# A minibinder for a helix and loop of a Methylomonas DUF7673 protein

This site on the DUF7673 domain-containing protein from Methylomonas poses a mixed chemical problem. A helix displays greasy side chains that give way to polar ones, and beside it lies a loop mixing small and charged residues. A binder has to cover nonpolar surface without stranding polar groups away from water.

The target sequence: MERFFRQIAEQDAERQTVTTVGLPALTRLAAVAERDTGQAGTVRAFLLSLYNGYRFPFNLTKLRGLDKALFDDCLAVLALDARATAKEIHHYLDNGDECFQRWAQGGAE

The starting 79-residue minibinder: SEEEKEEKYLKGLIEVYNLFMELKREYKKGNYSEARRVFKEIVKRLEELKKLAFTAEQKKIVKLMSNFLDSQYKRKLKV

A model of the two together, with the target as the first chain:
Amino acid sequence: MERFFRQIAEQDAERQTVTTVGLPALTRLAAVAERDTGQAGTVRAFLLSLYNGYRFPFNLTKLRGLDKALFDDCLAVLALDARATAKEIHHYLDNGDECFQRWAQGGAE
Amino acid sequence: SEEEKEEKYLKGLIEVYNLFMELKREYKKGNYSEARRVFKEIVKRLEELKKLAFTAEQKKIVKLMSNFLDSQYKRKLKV
Repeated sequence: MERFFRQIAEQDAERQTVTTVGLPALTRLAAVAERDTGQAGTVRAFLLSLYNGYRFPFNLTKLRGLDKALFDDCLAVLALDARATAKEIHHYLDNGDECFQRWAQGGAE
Repeated sequence: SEEEKEEKYLKGLIEVYNLFMELKREYKKGNYSEARRVFKEIVKRLEELKKLAFTAEQKKIVKLMSNFLDSQYKRKLKV
């Protein structure tokens, strides 16, 4: 029983850490996703894959084309999505439903 | 008395702990229907335990268990 409570405390600390780092990273990636650049297309595809990996498969090697800052933000958002796991990725953003729907419709908008 | 409150809290805590062990077992076995039922029972018992918690440390422990339940099982079980 003591081991169980240590485990839940450690998990909560990790959840807080990945949320603290991952939320600003997600906000920055969402802003980039609205741009009309080659890297914006990769960021949109990455975020959509976290939203629905079956509809939006993502080729991880495309991350090679990102600037370091964007790559680091992708890692932070992946950690947020995979390790905090309390919400779907789009629910962390105030306008997330609208943003992801727009990106899903073709990425040209 | 404070001793009675502590005893009630501890009893409730042990009940929740045993349910988490059952949830882990059922989930590991692939018994997802049973795991969902156990998940819902934990939610109910955590609500009850929250009412029994009277110290800051006890309230923190109840909160941590709720967060752990959600982070580890809610999305996986689609509840």

The binder's first helix meets the target's N-terminal end, while its third runs along the target helix toward the loop around T85. Every structure and binding change here is computed, not measured. Each variant is built on the current lead, initially the starting design, and compared with it.

## The nonpolar face of the target helix

The first variant combines L13E, F20V, L64Y and F68Y. Binder L13 rests on target F5, F20 on F4, L64 on I8 and D12, and F68 on I8 and Q11. Together the mutations seem to diminish predicted affinity. No reliable pose emerges, but a carboxylate beside target F5 is one plausible cost.

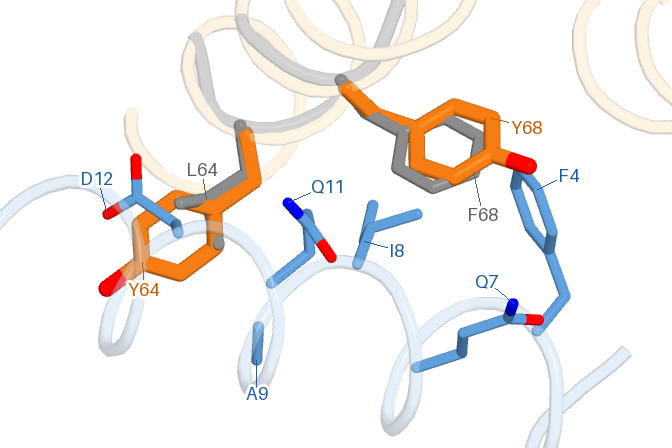
F68Y and L64Y overlaid on the earlier pose near target I8, Q11 and D12, with old side chains gray, new ones orange and target residues blue. Throughout, dashed lines are the polar contacts of just the one model drawn; the text counts only contacts that most of the models share.

F20Y adds a hydroxyl to the ring facing target F4, while R75H replaces an arginine that forms salt bridges with target D81 and E88. Against the current lead, this binder shows a predicted loss of affinity. Its placement is uncertain, and I cannot separate the added polarity from the loss of arginine's charge and reach.

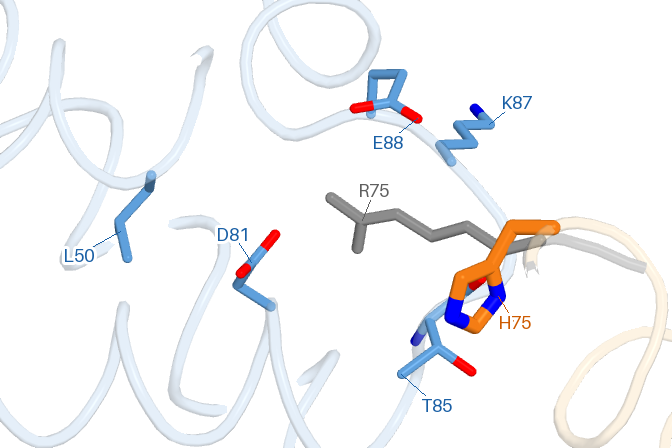
R75H overlaid on the earlier pose, near target D81, T85, K87 and E88.

F20K and F68N put polar groups where phenylalanines meet target F4, I8 and Q11. With both in place, the binder is expected to hold the target more loosely. There are no dependable new contacts to inspect, though stripping hydrophobic cover from the target helix would be a reasonable explanation.

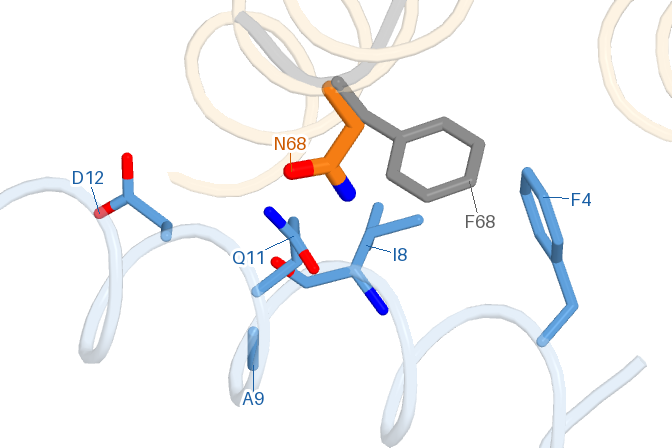
F68N overlaid on the earlier pose, near target F4, I8 and Q11.

F20A alone trims the ring lying against target F4 to a methyl group. Modelled binding comes out weaker than for the current lead. The pose is unresolved, but this time the loss belongs to one position: alanine is probably too small to cover F4.

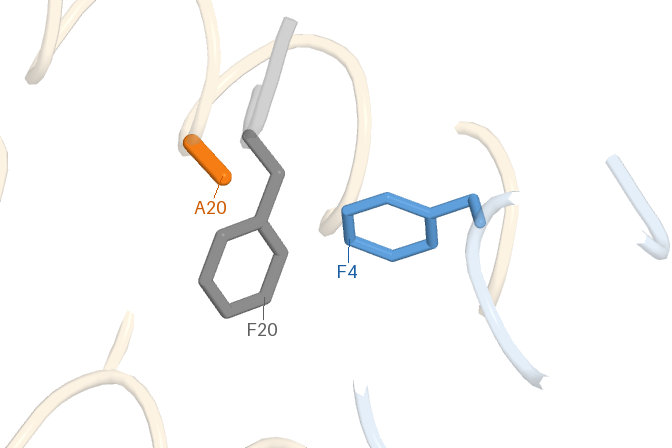
F20A beside target F4.

Y17Q replaces a tyrosine lying across target M1 and F4, and F68E puts an acid where the ring touches target I8 and Q11. The pair appears to lower computed affinity. The complex has no trustworthy geometry; lost aromatic packing and the cost of desolvating glutamate could both contribute.

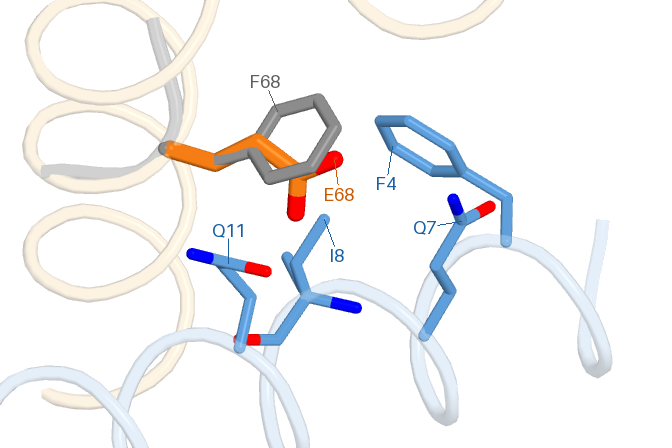
F68E overlaid on the earlier pose, near target Q7, I8 and Q11.

## The target's N-terminus and adjoining helix

I14V shortens a side chain touching target M1. It comes with Y27V, E34K and E47K, at binder positions that have no persistent partner on the target. Compared with the current lead, predicted affinity is essentially unchanged. V14 still reaches M1 and the others stay out of contact, which likely explains the tolerance. These mutations are not carried forward.

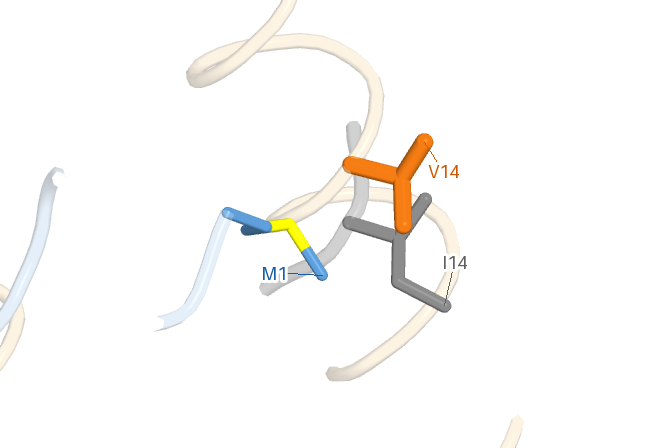
I14V beside target M1.

Y17T exchanges the ring on target M1 and F4 for a short, branched side chain. So altered, the binder is predicted to bind more loosely. It finds no well-defined pose, and I suspect threonine cannot span the surface that tyrosine covers.

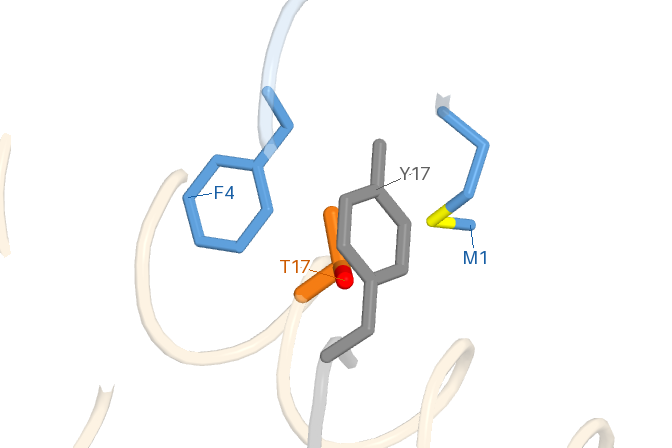
Y17T beside target M1 and F4.

Y17V, M21L, I61E and M65F alter both contacting helices. Binder Y17 covers target M1 and F4, M21 touches F4, and I61 and M65 lie against F5. Computed binding comes out weaker than for the current lead. Without a credible pose the cause stays open, although a smaller residue 17 and a charge beside F5 are both suspects.

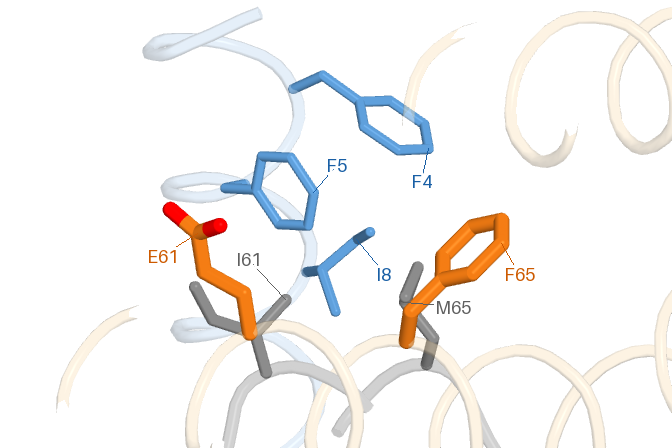
M65F and I61E near target F4, F5 and I8.

Y17M puts a flexible chain in place of the ring on target M1 and F4, while L64N makes the contact with target I8 and D12 polar. The combination seems to reduce predicted affinity. The binder cannot be placed with confidence, and either mutation might cost nonpolar packing.

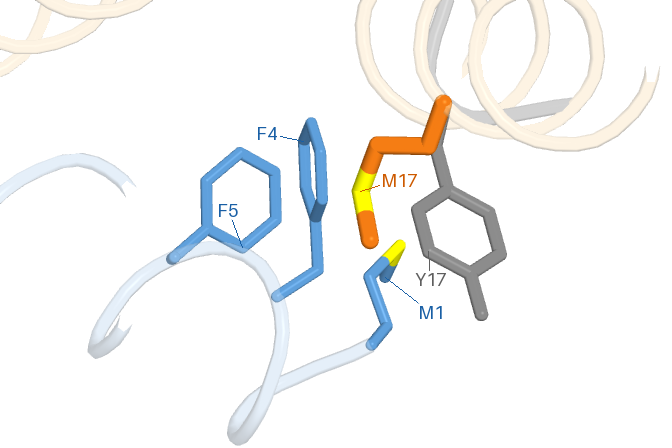
Y17M overlaid on the earlier pose, near target M1, F4 and F5.

Y17F, L64F, F68L and Q72L all install hydrophobic residues. Binder Y17 meets target M1 and F4, L64 meets I8 and D12, F68 meets I8 and Q11, and Q72 meets Q11. Relative to the current lead, the variant shows a loss of modelled affinity. Its geometry is uncertain, but the result suggests that shape matters as well as greasiness. The starting design remains the current lead.

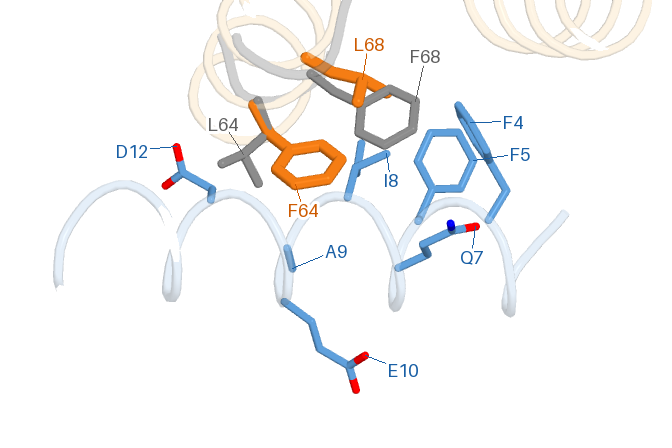
F68L and L64F overlaid on the earlier pose, near target F4, F5, I8 and D12.

## The target loop and the opposite end of the site

R75W replaces the arginine paired with target D81 and E88 by a neutral indole. With this mutation, the binder is predicted to bind more tightly, and it becomes the current lead. W75 lies against target T85, K87 and E88. Exposed salt bridges often earn little because water competes for both partners, so a broad ring covering the loop's carbon atoms may be worth more.

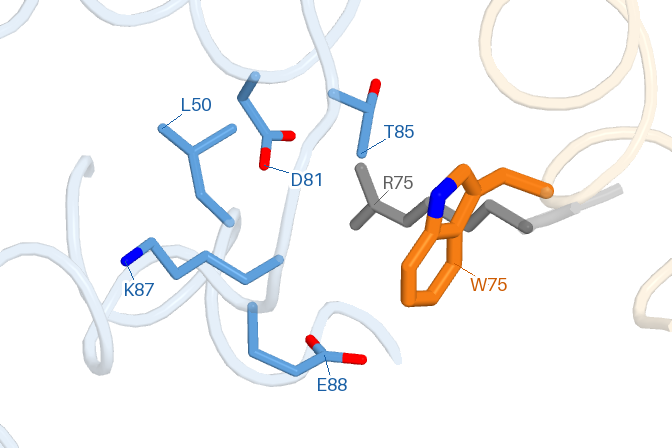
R75W near target D81, T85, K87 and E88.

On this background, Y17M alone removes the ring that covers target M1 and F4. Predicted binding comes out weaker than for the current lead, so the tyrosine stays. No dependable pose results. Since both threonine and methionine fall short as single mutations, the position probably prefers tyrosine's broad, rigid shape, though its hydroxyl could matter too.

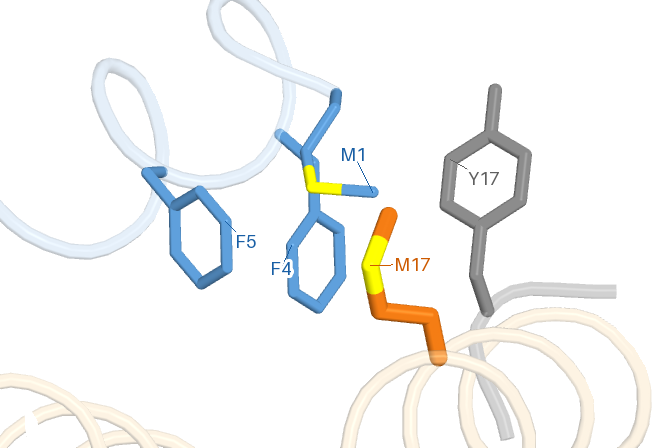
Y17M beside target M1, F4 and F5.

D70F and S71F add neighboring rings to the binder's third helix. In the current lead, D70 has no lasting contact and S71 only grazes target R15. The pair seems to enhance predicted affinity greatly, and both are carried forward. F70 settles on target A86, and F71 on R15, A84, T85 and A86. Binder W75 gives up its packing on E88 but gains a hydrogen bond to the T85 backbone. The loop's small side chains plausibly leave room for large rings, though neither mutation can be credited separately.

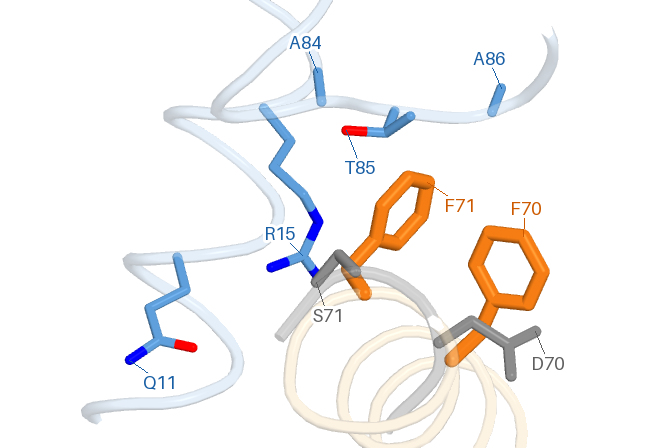
S71F and D70F near target R15, A84, T85 and A86.

## Target D12 and its neighbors on the helix

K63R changes a binder lysine that has no regular contact with the target, keeping its charge. Compared with the current lead, this variant shows no appreciable change in computed affinity and is not kept. R63 just brushes target D12, apparently too lightly to matter.

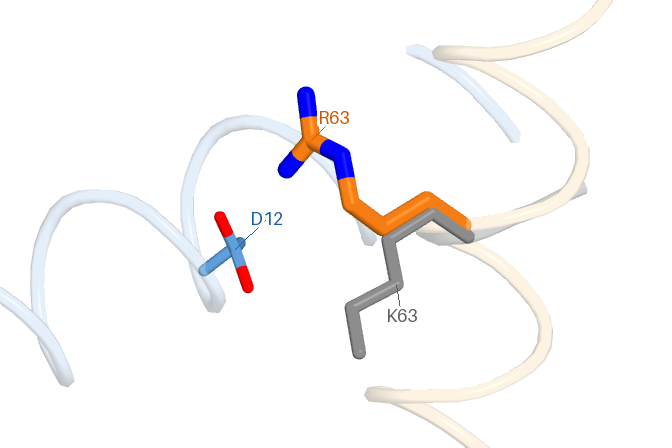
K63R beside target D12.

K63R now comes with F20I, K60E and Q72T. Binder F20 rests on target F4, Q72 skims target Q11, and neither lysine has a stable partner. With these mutations, the binder is expected to bind more tightly, and it becomes the current lead. R63 forms a salt bridge with target D12, I20 keeps the contact with F4, and E60 and T72 make no consistent contact. Binder I14 loses its packing on target M1, and F68 its packing on Q11. The salt bridge is a tempting explanation, but K63R alone makes no clear difference, so the gain presumably needs at least one of its companions. Isoleucine, unlike alanine, may retain enough bulk to cover F4.

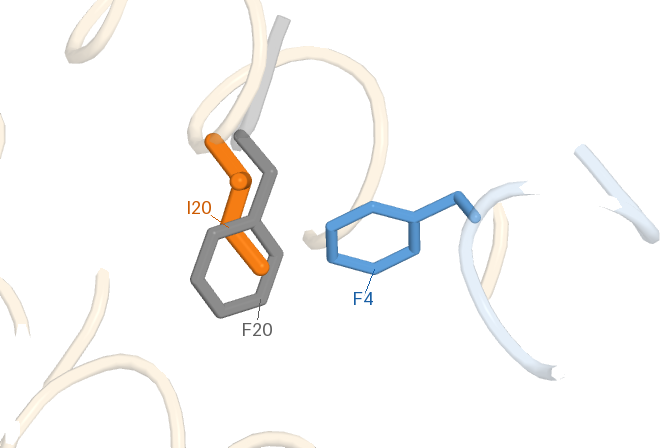
F20I beside target F4.

Y17H, I61L, L64F and F70L reach across the interface. Binder Y17 contacts target M1 and F4, I61 contacts F5, L64 contacts I8, A9 and D12, and F70 contacts A86. Modelled binding comes out far weaker than for the current lead, which stands. There is no reliable pose to explain the drop; a smaller, more polar ring at 17, crowding at 64 and reduced cover of the loop are all possibilities.

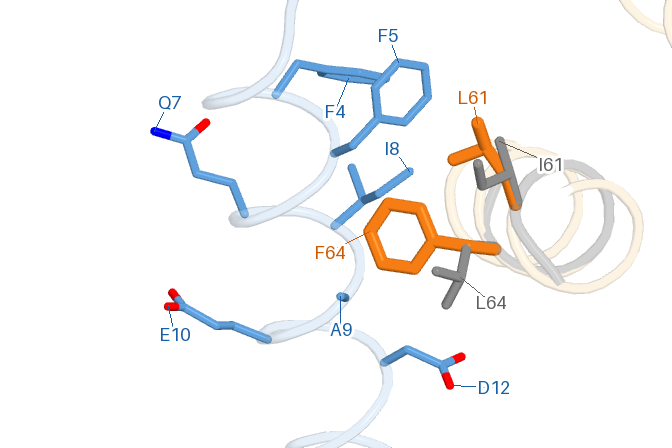
L64F and I61L overlaid on the earlier pose, near target F5, I8, A9 and D12.

## The interface as a whole

The best design carries F20I, K60E, K63R, D70F, S71F, Q72T and R75W. Its interface is confidently modelled, and it is predicted to bind far better than the start.

Its sequence: SEEEKEEKYLKGLIEVYNLIMELKREYKKGNYSEARRVFKEIVKRLEELKKLAFTAEQKEIVRLMSNFLFFTYKWKLKV

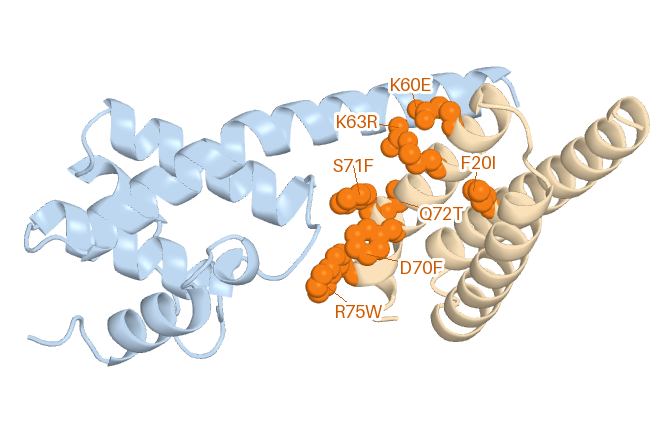
The final complex, with the target pale blue, the binder pale orange and side chains that differ from the start as orange spheres.

The predictions favor a closely fitted hydrophobic surface against the target helix. Binder Y17 covers target M1 and F4, supported at F4 by M21 and a substantial nonpolar residue at 20, either phenylalanine or isoleucine. Binder L13, I61 and M65 surround target F5, while L64 and F68 cover I8. At target D12, the favored design turns polar, with a salt bridge from R63 and a hydrogen bond from N67.

At the target loop, the predictions favor large aromatics: tryptophan at binder position 75 and the phenylalanine pair at 70 and 71. They argue against replacing Y17 or cutting position 20 down to alanine. They also disfavor adding polarity or reshuffling side-chain shapes opposite target F5 and I8, although that evidence comes only from combined mutations.